# Fitting a minibinder to CysO-cysteine peptidase

This site on CysO-cysteine peptidase posed a mixed chemical problem: a helix presented leucines and a tyrosine among charged side chains, with acidic loops nearby. A binder had to cover the greasy surface without stranding those charges.

Target sequence: MLTITRALYDQIVAHARADHPDEACGVVAGPAGTGRPERFIPMLNAARSPTFYEFDSGDLLKLYREMDDRDEEPVVVYHSHTATEAYPSRTDVTYANEPGAHYVLVSTADTDGAGPFQFRSYRIVDGEITEEEVEVVETY

Starting 70-residue minibinder: GRFLRLMRAEARRYIRETTSPDDLDWYEDFLAFVELLLESGDYAPYEHGSLAALLADFRDFRKWRRRKRQ

Backbone model:
Amino acid sequence: MLTITRALYDQIVAHARADHPDEACGVVAGPAGTGRPERFIPMLNAARSPTFYEFDSGDLLKLYREMDDRDEEPVVVYHSHTATEAYPSRTDVTYANEPGAHYVLVSTADTDGAGPFQFRSYRIVDGEITEEEVEVVETY
Amino acid sequence: GRFLRLMRAEARRYIRETTSPDDLDWYEDFLAFVELLLESGDYAPYEHGSLAALLADFRDFRKWRRRKRQ
């Protein structure tokens, strides 16, 4: 189960909607060992694509530097789908390298009438996808 | 590995551009770590860019490297 604050949930959704029709992506960091998402880190989709996302390598190294300095780990890795449901594609699974992270997908398909809005969370471990419940709280 | 070669290039860029002594120290340690992995050929665990695994192993490498300097 992913437990996330309303504020973080809204920030992820706002980023996804702002970048539509391109896929949005980013990370929510939390204190190492806690599993608690705390710091919203929206990132530029280096692909600038409605069907794919990619972190810029320089931005990724900067992210490593910042998280190390703060004793943090990536708790949530998120991206959006703009025309399809919030389910990991084969490519998404190939790039999913954080088995300890929650993989959040937001579908903004409702923007253009291609489908409903969705906010879903997954574990992706050794290529296996497991959907988990999302609990939105006001505070931890 | 392509991922580690990209990280090497980015570390070299940050080393050239930074004016912060703490950033310089960090990026030089990170560059040394990535070069060690590329030279050893023992980079398969990191080929796909796991943030958590790379960061954890780098922290261990950095502890070891700092002890060697003193």

All structures and outcomes here were computed, not measured. Each trial applied one or more swaps to the baseline, the best design at that point.

## Helices 2 and 3 along the target helix

In trial 1, with L55F made, predicted binding was better. In binder helix 3, Leu55 had rested against target Asp68, whereas the phenylalanine reached target Leu61 and Tyr64, plausibly better company for a hydrophobic group. This became the baseline.

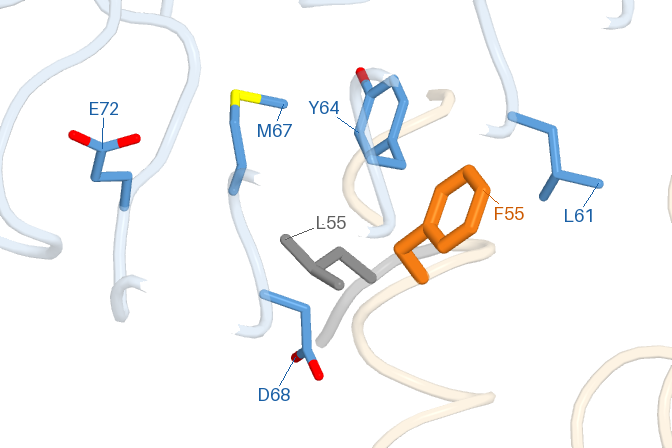
L55F near target Leu61, Tyr64 and Asp68, with the old side chain gray, the new one orange and target residues blue. Throughout, dashed lines are the polar contacts of just the one model drawn; the description keeps to bonds found in a majority of the models.

Applied to the baseline in trial 2, W26Q strongly disfavored predicted binding. Trp26 in binder helix 2 had covered target Leu61, Tyr64 and Arg65 and hydrogen-bonded to Asp68. The variant could not be placed reliably, suggesting that a small amide was no substitute for the broad ring.

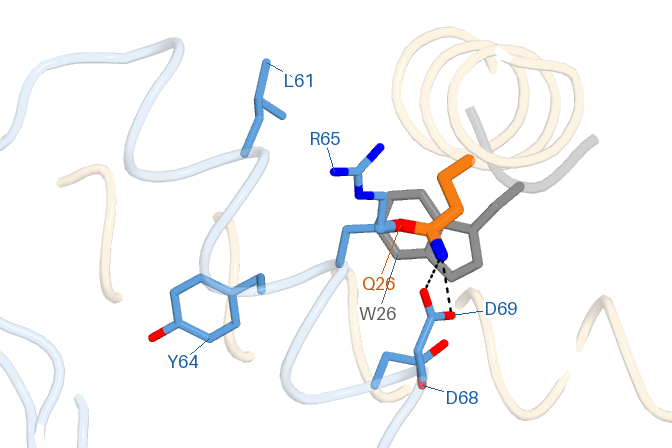
W26Q near target Leu61, Tyr64, Arg65 and Asp68.

Trial 3, F55L with F58Y, was likely a large setback. The binder shifted, putting Leu55 against target Leu60, Leu61 and Tyr64, while position 58 still had no steady partner. Binder Met7 and Glu10 lost interactions with target Ser57, which may have contributed.

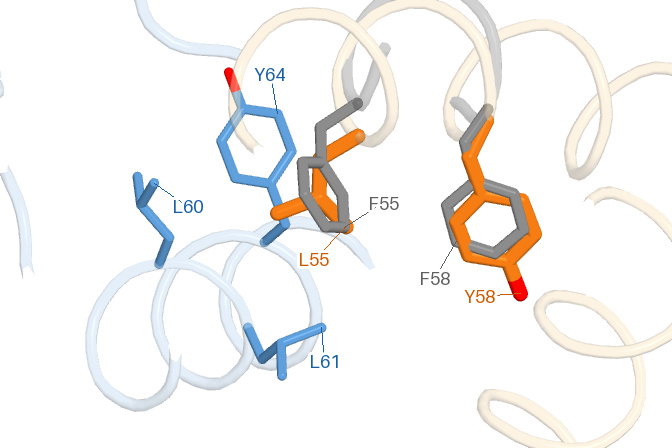
F55L and F58Y near target Leu60, Leu61 and Tyr64, with the old binder overlaid on the new pose.

Trial 4, D57L, came out as a predicted regression from the baseline. Binder Asp57 had no steady contact, and the leucine only grazed target Tyr64 in a shifted pose, apparently burying little of its surface.

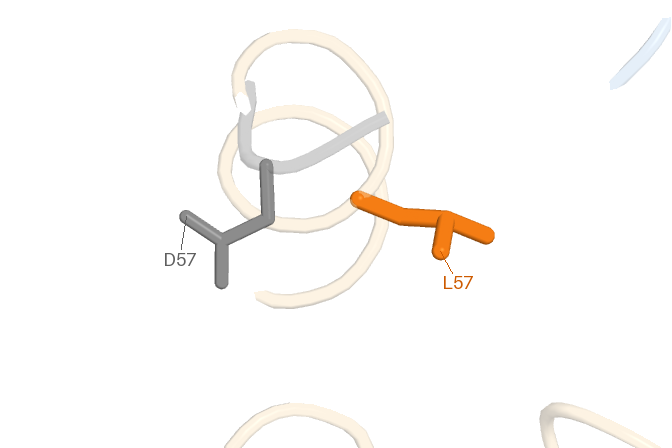
D57L, with the old binder overlaid on the new pose and no target residue near enough to draw.

Against the baseline, trial 5's L6A and F55L likely lost on binding. Binder position 6 brushed target Ser57 either way, while position 55 traded target Leu61 and Tyr64 for Met67 and Asp68. That resembled undoing trial 1, although neither swap was isolated here.

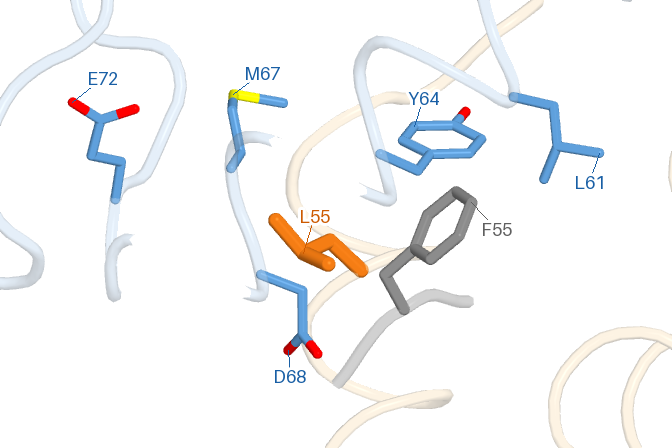
F55L near target Leu61, Tyr64, Met67 and Asp68.

With F55V in trial 6, binding was expected to be comparable. Valine kept target Tyr64 and exchanged Leu61 for Asp68, so an aromatic ring seemed optional. The baseline kept its phenylalanine.

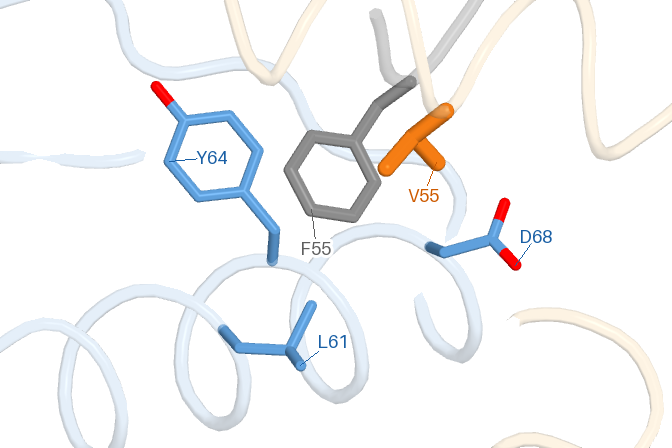
F55V near target Leu61, Tyr64 and Asp68.

Applied together in trial 7, F55L, D57L and F58Y favored predicted binding. The binder repositioned, and its Leu55 left target Leu61 and Tyr64 for the hydrophobic Val27, Pro74 and Val77. Two previously idle binder positions engaged: Leu57 met target Tyr64, and Tyr58 lay against target Tyr64, Met67, Asp68 and Pro74, hydrogen-bonding to the backbone of Met67, Asp68 and Glu72.

These same swaps had lost when split between trials 3 and 4, so the new arrangement seemed to depend on their combination. All three were carried forward.

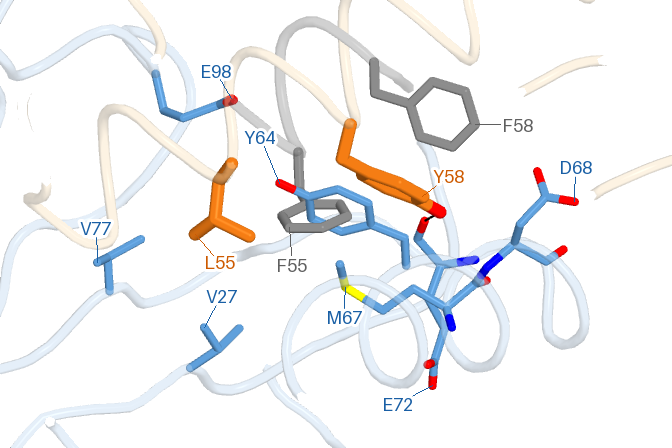
F55L and F58Y near target Val27, Tyr64, Glu72 and Val77, with the old binder overlaid on the new pose.

## Helix 3, the loops and the edges

Y58F, in trial 8, was likely a setback. The ring still met target Tyr64, Met67 and Asp68, but lost Pro74 and the backbone hydrogen bonds. Since only a hydroxyl was removed, that group probably anchored the ring to the target's main chain.

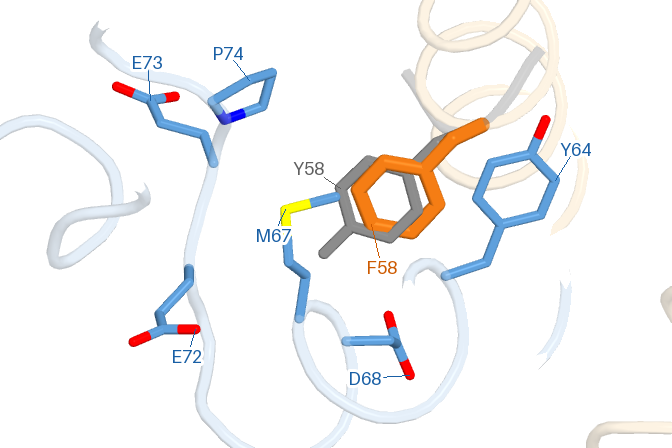
Y58F near target Met67, Asp68, Glu72 and Pro74.

Trial 9 combined Y14F, G49M and R59K, a large predicted regression. Binder Phe14 added target Gly58 to its Leu61 contact, and position 49 went from skimming target Tyr53 and Phe55 to skimming Asn97. Binder position 59 left target Asn97 and Glu98 for a salt bridge with Asp71. The pose moved, and binder Phe3 and Met7 lost hydrophobic contacts, a possible cost that could not be assigned to one swap.

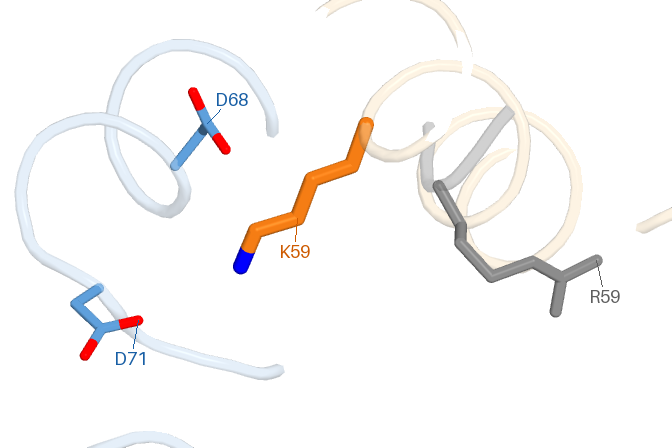
R59K near target Asp68 and Asp71, with the old binder overlaid on the new pose.

Against the baseline, trial 10's H48G and L54A likely won on binding. In the binder's loop, Gly48 kept only a trace of the histidine's contact with target Tyr95. Binder Ala54 gave up target Phe55 but retained Leu60 and a backbone hydrogen bond to Tyr64, while binder Glu10 gained target Leu61. Smaller residues may have eased crowding, though the contacts did not establish this. Both swaps entered the baseline.

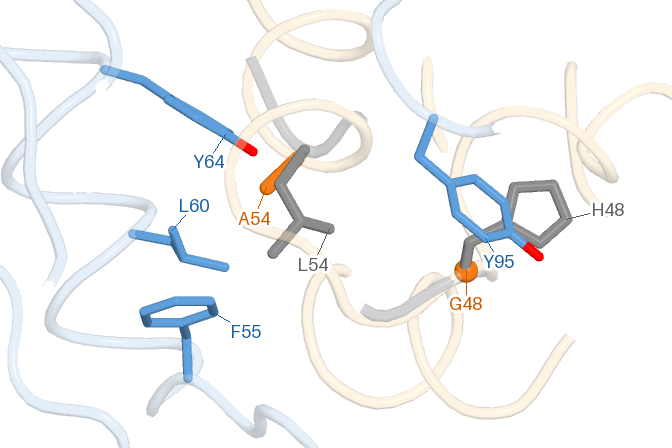
L54A and H48G near target Phe55, Leu60, Tyr64 and Tyr95.

With E10L, G48W and A52L in trial 11, predicted binding was far poorer, and no dependable placement emerged. Binder Glu10 had hydrogen-bonded to target Ser57, while Gly48 and Ala52 had sat lightly by target Tyr95. Either the lost polar group or the added bulk could have been responsible.

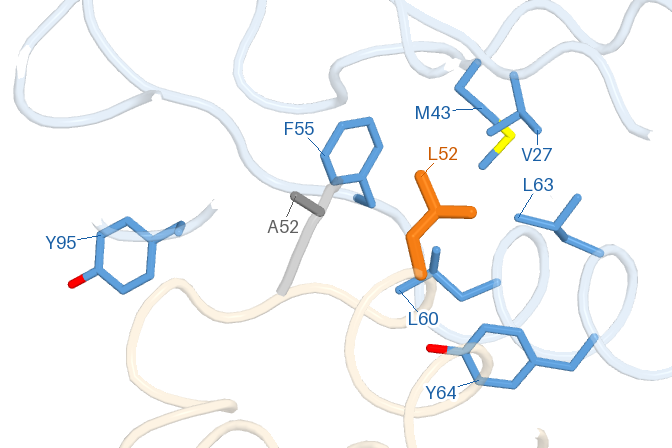
A52L near target Val27, Phe55 and Tyr95, with the variant overlaid on the earlier pose.

Applied in trial 12, D22E was neutral for predicted binding and was not kept. Either acid in binder helix 2 only brushed target Arg65, so extra length apparently offered little.

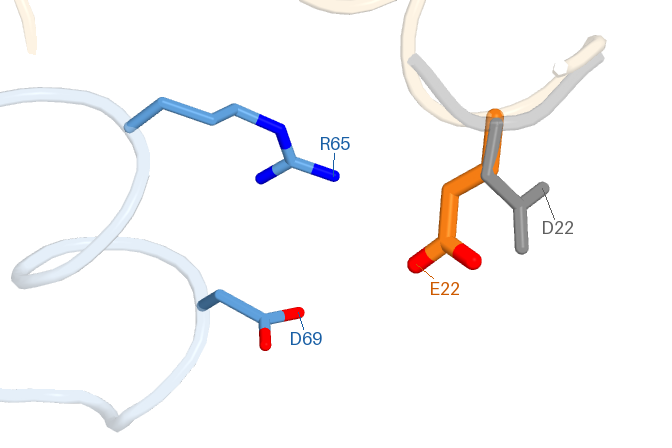
D22E near target Arg65 and Asp69.

R59L, in trial 13, was likely a wash. Binder Arg59 had formed a salt bridge with target Glu98 and a hydrogen bond to the Asn97 backbone, whereas leucine leaned on Pro74 and Glu98. Nonpolar contact may have offset the polar losses. The arginine stayed.

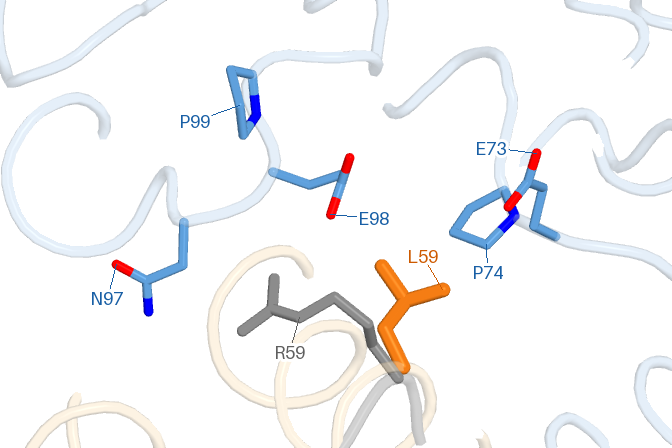
R59L near target Pro74, Asn97 and Glu98.

## Helices 1 and 2 around the target leucines

Trial 14, with M7Y, Y14V and F30L, was a large predicted regression. Binder positions 7 and 30 both lost target Tyr64, and Val14 no longer reached target Leu61. Coverage of the target helix thinned in several places, plausibly explaining the drop without singling out a swap.

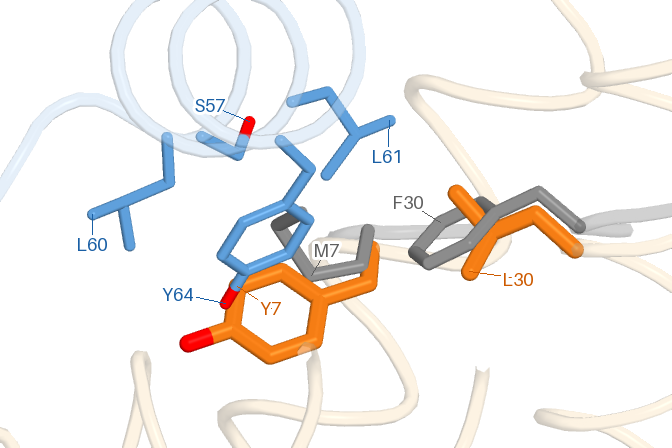
M7Y and F30L near target Ser57, Leu60, Leu61 and Tyr64.

Against the baseline, trial 15's M7Y and L57H likely lost heavily on binding. Binder Met7 had spanned target Ser57, Leu60, Leu61 and Tyr64, and Leu57 had by then only grazed that tyrosine. In the shifted pose, neither replacement held a steady contact. Two losses involving M7Y cast suspicion on the rigid ring, but it was never tested alone.

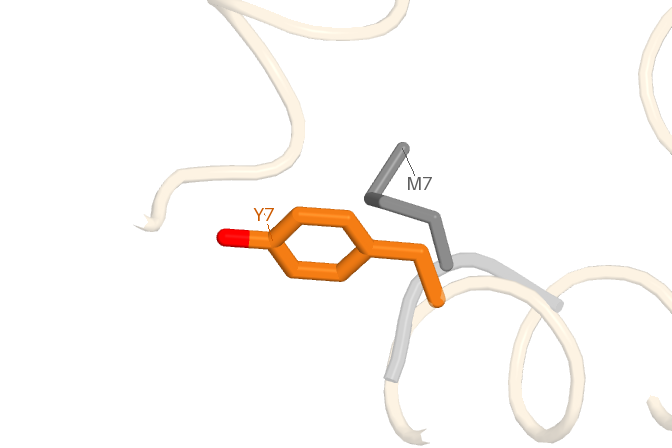
M7Y, with the old binder overlaid on the new pose and no target residue near enough to draw.

With M7I in trial 16, modelled binding was comparable. Isoleucine reached the same target residues as methionine, suggesting that another aliphatic shape fitted, although binder Trp26 and Tyr27 lost target Leu61. The baseline kept methionine.

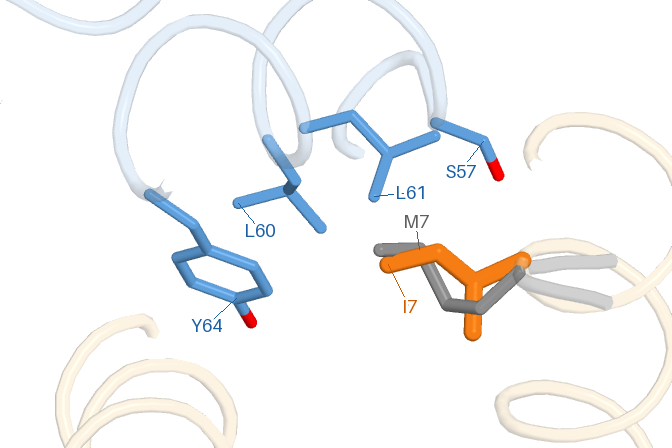
M7I near target Ser57, Leu60, Leu61 and Tyr64.

Applied in trial 17, A11L, W26F and R59K disfavored predicted binding. Binder Leu11 made fuller contact with target Leu61 than alanine had, but Phe26 lost that leucine and, lacking an indole NH, the hydrogen bond to target Asp68. Binder Lys59 touched target Glu98 without the arginine's polar bonds. Trial 13 had tolerated losing those, making W26F a reasonable but unproven suspect.

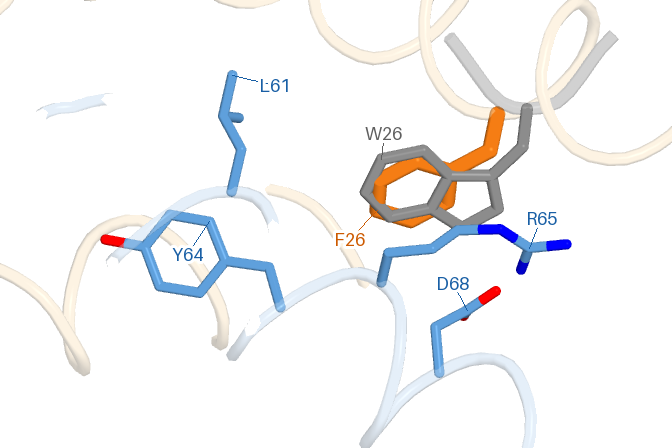
W26F near target Leu61, Tyr64, Arg65 and Asp68.

Trial 18, M7L with R59L, was likely a wash. Binder Leu7 kept target Ser57, Leu60 and Leu61 but missed Tyr64, while Leu59 again replaced polar bonds with contact against target Pro74 and Glu98. Both positions seemed to tolerate leucine, but neither swap was kept.

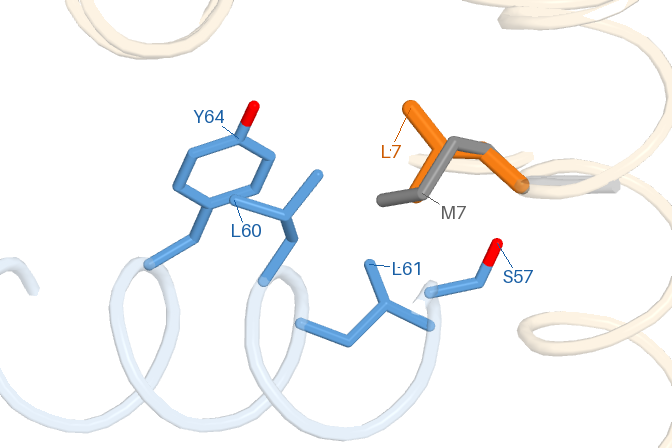
M7L near target Ser57, Leu60, Leu61 and Tyr64.

## The whole interface

The best design came from trial 10 and was predicted to bind far better than the start, with a confidently modelled interface. It carried H48G, L54A, D57L and F58Y, with position 55 back at leucine.

Final sequence: GRFLRLMRAEARRYIRETTSPDDLDWYEDFLAFVELLLESGDYAPYEGGSLAAALALYRDFRKWRRRKRQ

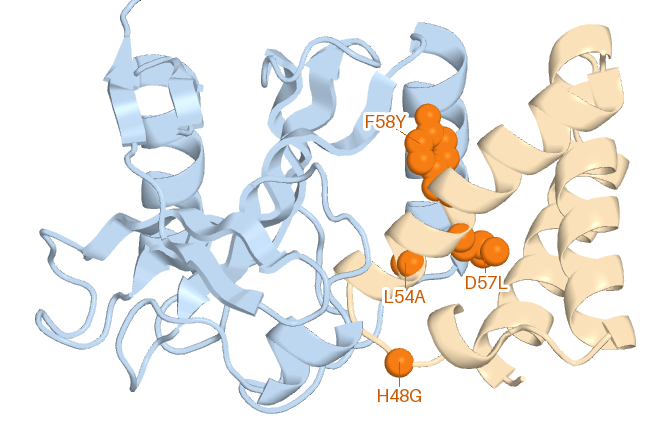
The final complex, with the target pale blue, the binder pale orange and side chains that differ from the start as orange spheres.

The predictions favored broad hydrophobic cover over target Leu60, Leu61 and Tyr64. On the binder, that meant methionine, isoleucine or leucine at 7, the retained aromatics at 14, 27 and 30, and tryptophan at 26, which also bonded to target Asp68.

In binder helix 3, they favored Leu55, Leu57 and Tyr58 as a set, with Leu55 reaching the target's strand valines and the tyrosine hydroxyl reaching its backbone. Small residues at binder positions 48 and 54 helped as a pair. Binder arginines faced the target's acidic rim, though the charge at 59 appeared dispensable.

The clearest things to avoid were glutamine at binder position 26 and losing the hydroxyl at 58. Tyrosine at 7, lysine at 59 and added bulk at 48, 49 or 52 were disfavored only in combinations, so those warnings were less certain.